User: The target is the tetracenomycin polyketide synthesis protein TcmI, from Actinomycetes.

Target sequence: MSLYTSLIVAKLNTDRLDDISKLFAEFDRSYMPERMGTVRRQLFTFHDLYFHLQDFETEAGTERIESAKNDPAFVQISKDLRPFFKPYDPNWQSPKDAIANRFYHWERPHG

Starting minibinder: SDEAFEAEVRAKIAELVAFQDAKLDYFRKNGITDEDALAAVQEGFAYVRDNFDLDEVAERAPQLFFTIVGLLASFMVRLQAILNQ

Folding the sequences together gives this model.
């Protein structure tokens, strides 16, 4: 079985990692992972950077994934996530104690 | 000078690539678990923390800063690809 890995990198605008985790936990308990073909989701922070790693059953840009982005559940989580991330910030500074922190891990249950 | 700084950063980037390649080669040959992948990701980020002044790189050589971030991202994706085999 072939899985397709996708990675999103962004800058955090929050210390509230638990809020981000709760949003994805609700999304991942819904029908949306099955609709999108999502098999695994991992969220990491390093300094003020956020790494969102996903494994999918199909490649990005397929009709399955693109049509799913119109689903009200996808639109809602996108809106709810927006305040937690910055647009580009030219005044970036290194945070202290920079250890990569996997603060969320989800895998689709075996069938 | 900025030329000397950039040359030093590029040399450290080459060492980071060698570190990443050695880890990936090892796991391609021996397999990887989720615990191994998490540990390797954490080692990769720690390597960058310990070998680069990221504030100085971002300020003085922002293109090299984005190269370092890209290498960390690529490493995560490549480890995941081995795990998914």
């Amino acid at each position: 079985m072939s899985l397709y890995t996708s990675l999103i990198v962004a800058k955090l605008n929050t210390d509230r990692l638990d809020d981000i985790s709760k949003l994805f936990a609700e999304f991942d308990r819904s029908y949306m992972p099955e609709r999108m073909g999502t098999v695994r989701r991992q969220l990491f922070t390093f300094h003020d950077l956020y790494f969102h790693l996903q494994d999918f059953e199909t490649e990005a840009g397929t009709e399955r994934i693109e049509s799913a982005k119109n689903d009200p559940a996808f639109v809602q989580i996108s809106k709810d996530l927006r305040p937690f991330f910055k647009p580009y910030d030219p005044n970036w500074q290194s945070p202290k104690d920079a250890i990569a922190n996997r603060f969320y891990h989800w895998e689709r249950p075996h069938g | 000078s900025d030329e000397a700084f950039e040359a030093e950063v590029r040399a450290k980037i080459a060492e980071l690539v060698a570190f990443q390649d050695a880890k990936l080669d090892y796991f391609r040959k021996n397999g990887i678990t989720d615990e191994d992948a998490l540990a390797a990701v954490q080692e990769g980020f720690a390597y960058v923390r310990d070998n680069f002044d990221l504030d100085e790189v971002a300020e003085r050589a922002p293109q090299l800063f984005f190269t370092i971030v890209g290498l960390l991202a690529s490493f995560m994706v490549r480890l995941q690809a081995i795990l998914n085999q």

Expert: All structures and binding changes here come from a model's predictions, not from measurements.

User: The binder's Arg49 rests against target Phe46 and Ala98. Does Arg49Phe favour binding or disfavour it?

Expert: It strongly disfavours predicted binding. The binder has no reliable placement, so contacts cannot show why.

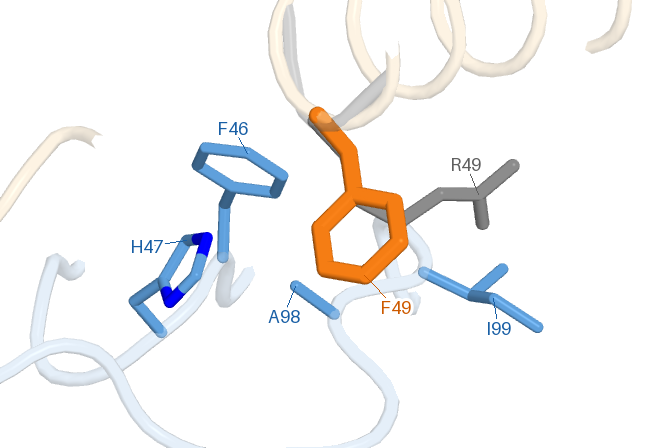
Arg49Phe is overlaid on the earlier pose, with the old side chain gray, the new one orange, and target residues including Phe46 and Ala98 blue. Each close-up shows one of several predicted models, with close polar atoms joined by dashes; the text counts only contacts that most of the models share.

User: Binder Val69 touches target Leu49. Does Val69Asn do anything to binding at all?

Expert: Yes, predicted binding is far weaker, with no dependable pose. A polar amide probably suits the greasy leucine poorly.

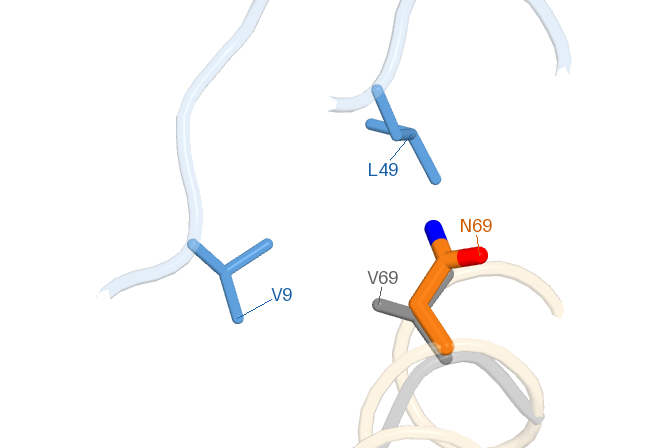
Val69Asn is overlaid on the earlier pose near target Val9 and Leu49.

User: Binder Asp34 forms a salt bridge with target Arg102, binder Asp55 contacts target Gln93 and Ser94, and binder Met76 meets target Phe44 and Phe51. Does binding survive Asp34Glu, Asp55Tyr and Met76Tyr intact?

Expert: No, it is predicted to weaken greatly. The pose is uncertain, and no single mutation can be blamed.

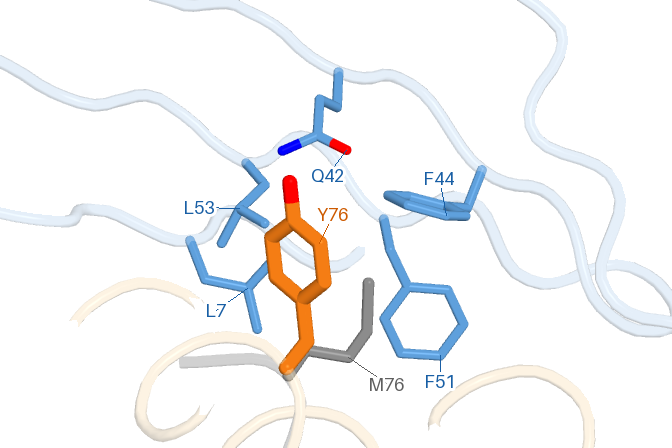
Met76Tyr is overlaid on the earlier pose near target Phe44, Phe51 and Leu53.

User: Binder Asp55 hydrogen-bonds to the target's Ser94 backbone, binder Phe66 grazes target Tyr88, and binder Asn84 hydrogen-bonds to target Arg40 and Asp55. Do Asp55Leu, Phe66Leu and Asn84Asp favour binding or disfavour it?

Expert: They heavily disfavour it in the model, leaving no trustworthy pose. The new aspartate might repel target Asp55, but its effect is not isolated.

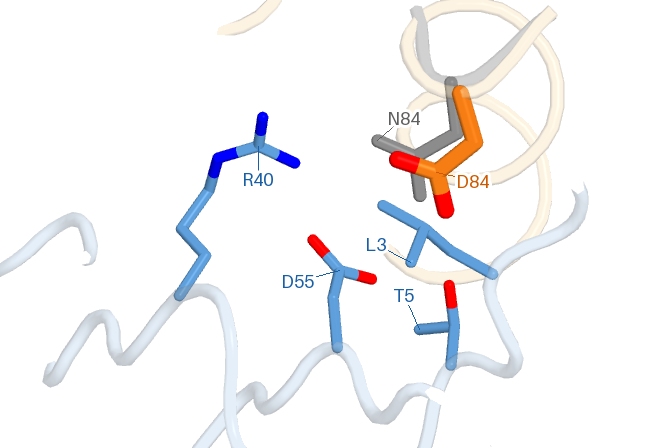
Asn84Asp is overlaid on the earlier pose near target Arg40 and Asp55.

User: Binder Asn84 also leans on target Leu3. Does Asn84Tyr alone do anything?

Expert: Yes, predicted binding drops sharply, and the placement is unreliable. A bulky ring probably cannot reproduce the small amide's hydrogen bonds.

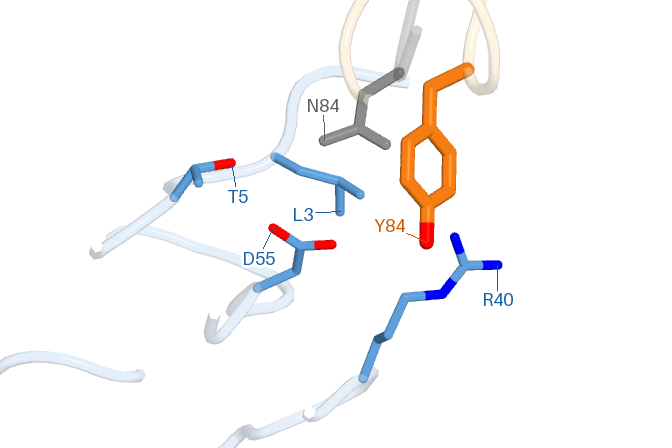
Asn84Tyr is shown with target Leu3, Arg40 and Asp55.

User: Binder Leu72 lies against target Phe46, and binder Leu83 brushes target Arg40, a partner of binder Asn84. Does binding survive Leu72His, Leu83Met and Asn84Asp?

Expert: No, it is computed to be far weaker, so the start remains the incumbent. Without a credible pose, added polarity beside target Phe46 and repulsion from target Asp55 are only possible causes.

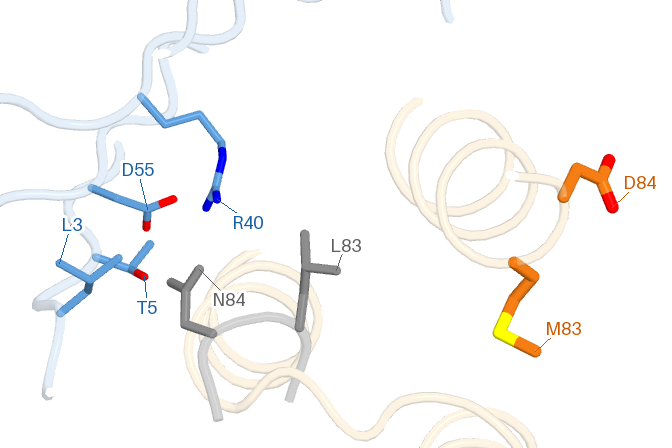
Asn84Asp and Leu83Met are overlaid on the earlier pose near target Arg40 and Asp55.

User: Ala58, in the binder's third helix, touches target Trp92. Does Ala58Glu favour binding or disfavour it?

Expert: It favours predicted binding, and this variant becomes the incumbent. The glutamate forms a salt bridge with target Lys11, a charge pairing that probably explains the gain.

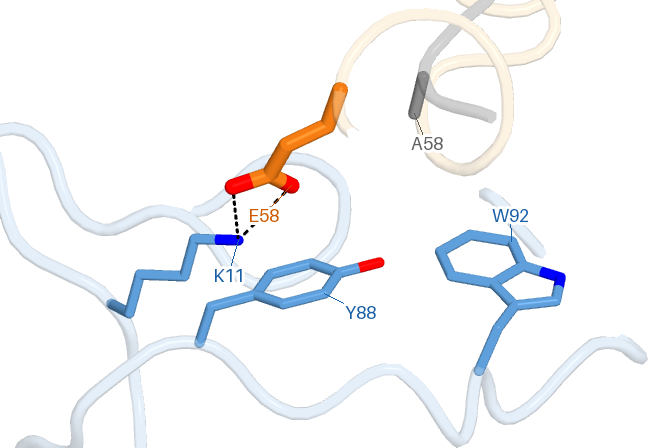
Ala58Glu is shown with target Lys11, Tyr88 and Trp92.

User: Met76, in the binder's fourth helix, sits against target Phe44 and Phe51. Does Met76Val affect binding at all?

Expert: Yes, predicted binding weakens, so methionine stays. Valine touches target Leu53 instead, and binder Asn84 gains a hydrogen bond to target Thr5. Valine may be too short to reach the aromatic rings.

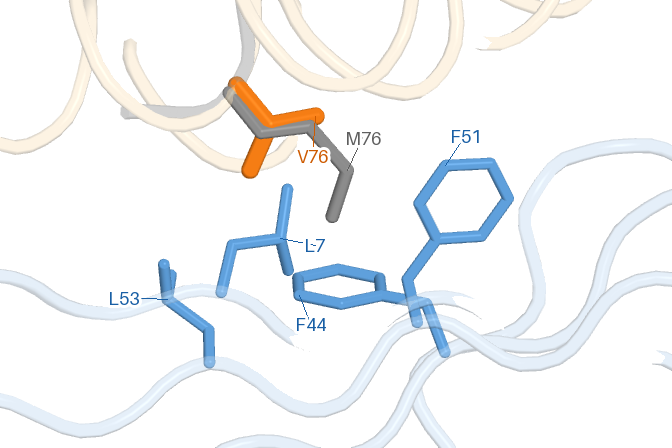
Met76Val is shown with target Phe44, Phe51 and Leu53.

User: Ala37, in the binder's second helix, has no consistent target contact. Does binding survive Ala37Phe intact?

Expert: Yes, and it is predicted to improve, making this the incumbent. The new ring settles against target Phe44. Covering that hydrophobic surface seems to outweigh a lost hydrogen bond between binder Gln80 and target Asp55.

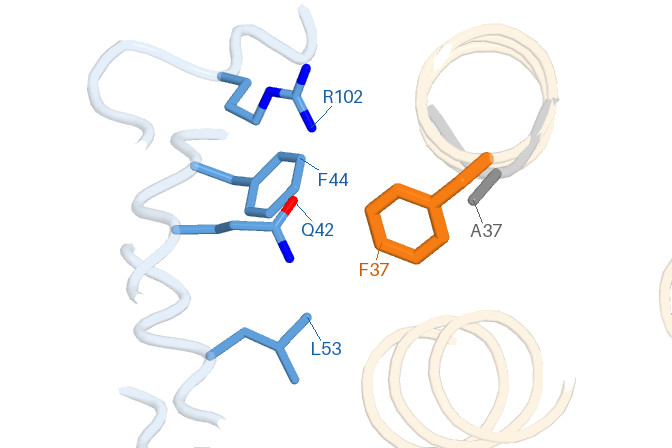
Ala37Phe is shown with target Phe44 and Arg102.

User: Binder Asp55 now hydrogen-bonds to target His47. Does Asp55Ser favour binding or disfavour it?

Expert: It disfavours modelled binding and is dropped. Serine bonds to the target's Ser94 backbone, while binder Leu54, Glu58 and Phe65 gain contact with target Trp92. Binder Phe45 and Leu54 lose target Phe44 and His47 respectively, so the cost may lie in this wider rearrangement.

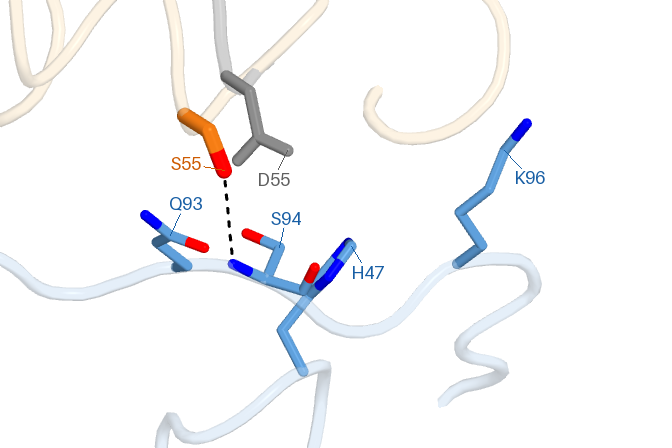
Asp55Ser is shown with target His47 and Ser94.

User: Binder Val48 and Arg49 press on target Phe46, and binder Asp55 bonds to target His47. Do Val48Asp, Arg49Lys and Asp55Glu do anything?

Expert: Yes, they weaken predicted binding, and the incumbent stands. The aspartate finds no steady partner, while the lysine and glutamate only skim the target. Poorer coverage of target Phe46 is a plausible cause, though the mutations cannot be separated.

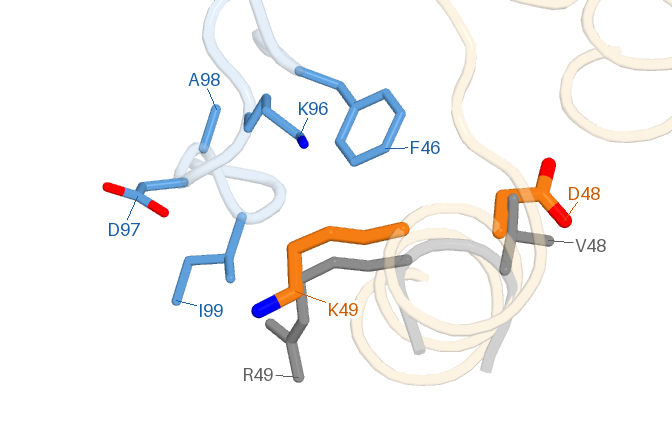
Arg49Lys and Val48Asp are shown with target Phe46, Lys96 and Ala98.

User: Binder Glu58 pairs with target Lys11 but also lies near target Asp48, a like charge. Does binding survive Glu58Lys intact?

Expert: No, it weakens in the prediction, so glutamate stays. Lysine touches target Trp92 and hydrogen-bonds to the target's Asp89 backbone, but sits close to target Lys11. Trading attraction for repulsion probably costs more than those contacts return.

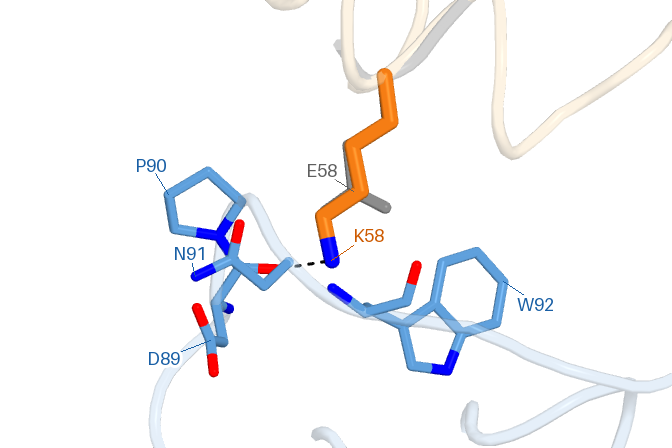
Glu58Lys is shown near target Asp89 and Trp92, with the old binder overlaid on the new pose.

User: Binder Leu38 touches target Arg102, and binder Gln42 grazes target Ala100. Binder Gln80 contacts target Thr5, Leu53 and Asp55 and hydrogen-bonds to target Gln42. Do Leu38Met, Gln42Arg and Gln80Asn favour binding or disfavour it?

Expert: Neither, it seems from the prediction, so the incumbent holds. Methionine adds contact with target Phe44, arginine still only grazes, and asparagine hydrogen-bonds to target Thr5 and Asp55. Binder Val41 and Phe45 lose target Phe44, so gains and losses may cancel.

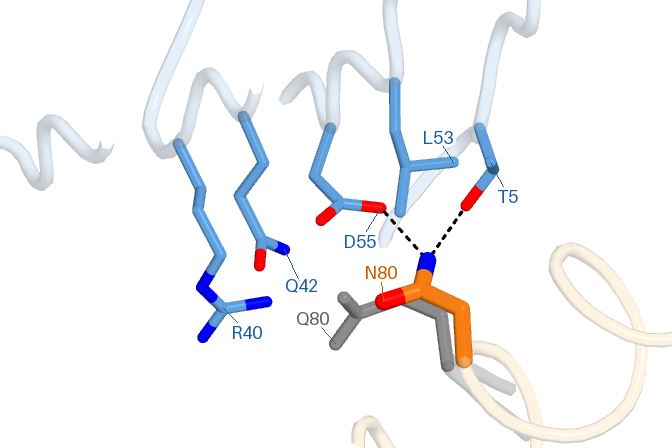
Gln80Asn is shown with target Thr5, Gln42 and Asp55.

User: Binder Gln42 skims target Ala100, binder Met76 meets target Phe44 and Phe51, and binder Ala81 has no steady partner. Do Gln42Tyr, Met76Ile and Ala81Arg do anything?

Expert: Yes, they strengthen predicted binding, and all three are kept. Tyrosine lies against target Ala100 and Asn101 and hydrogen-bonds to the target's Arg102 backbone. Isoleucine contacts target Phe51 and Leu53, arginine bonds to the target's Thr5 backbone, and binder Phe65 gains contact with target Lys11. The broader interface probably helps, but no mutation earns individual credit.

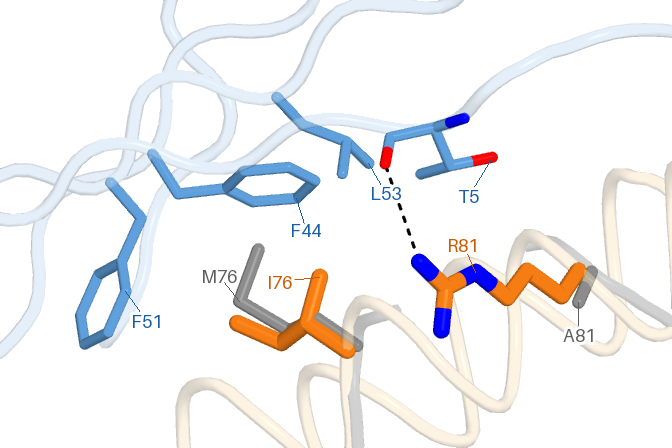
Met76Ile and Ala81Arg are shown with target Thr5, Phe51 and Leu53.

User: Binder Asp55 still hydrogen-bonds to target His47. Does binding survive Asp55Leu alone?

Expert: Yes, predicted binding is about the same, and the incumbent stays. Leucine makes no lasting contact, and binder Glu58 no longer sits near target Asp48. The hydrogen bond may be dispensable, or reduced repulsion may offset its loss.

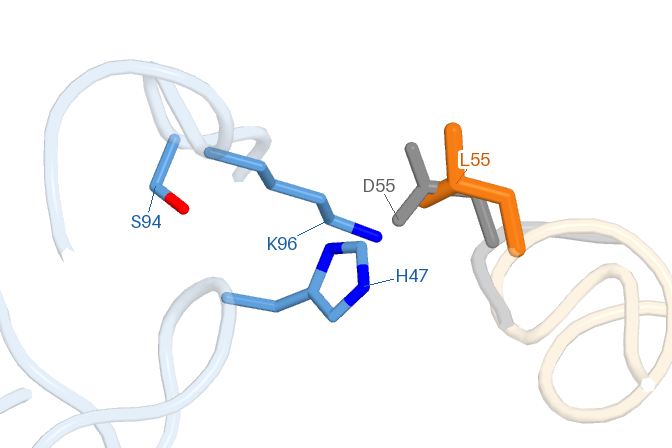
Asp55Leu is shown with target His47, Ser94 and Lys96.

User: Binder Ala73 lightly touches target Leu7, Val9 and Phe51. Does Ala73Gly favour binding or disfavour it?

Expert: Neither, according to the model, so alanine stays. Glycine still brushes target Leu7 and Phe51, suggesting the methyl group adds little.

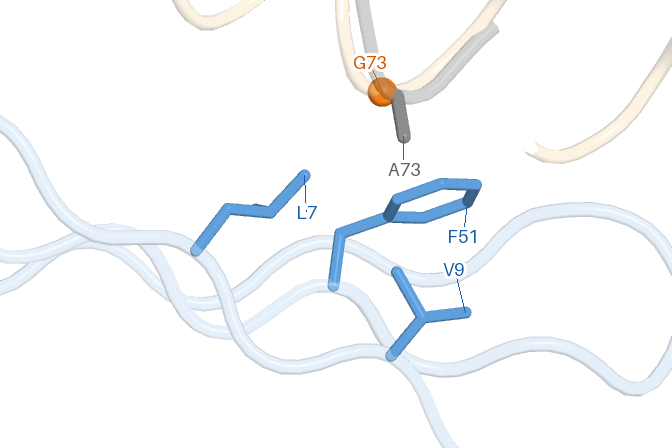
Ala73Gly is shown with target Leu7, Val9 and Phe51.

User: Which design ranks best overall?

Expert: The variant carrying Ala37Phe, Gln42Tyr, Ala58Glu, Met76Ile and Ala81Arg. It is predicted to bind far better than the start, with a confidently modelled interface.

Its sequence: SDEAFEAEVRAKIAELVAFQDAKLDYFRKNGITDEDFLAAVYEGFAYVRDNFDLDEVEERAPQLFFTIVGLLASFIVRLQRILNQ

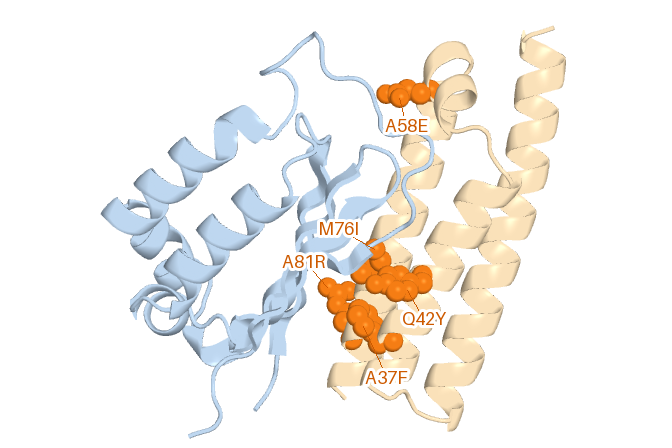
The final complex shows the target in pale blue and the binder in pale orange, with side chains that differ from the start as orange spheres.

User: What does this target want from a binder?

Expert: The predictions favour hydrophobic cover for the target's strand residues Phe44, Phe46, Leu49, Phe51 and Leu53. The binder supplies it through Phe37, Val41, Phe45 and Val48 on its second helix, Leu54 on its third, and Val69, Leu72 and Ile76 on its fourth.

Around that core, they favour binder Arg49 against target Phe46, an acid at binder position 58 facing target Lys11, and hydrogen-bonding amides at binder positions 80 and 84. Binder Tyr42 and Arg81 reach the target backbone, though they are supported only as a set with Ile76.

The binder changes they disfavour individually are phenylalanine at 49, serine at 55, lysine at 58, asparagine at 69, valine at 76 and tyrosine at 84. Aspartate at 48 or 84 is also suspect, but appears only alongside other mutations.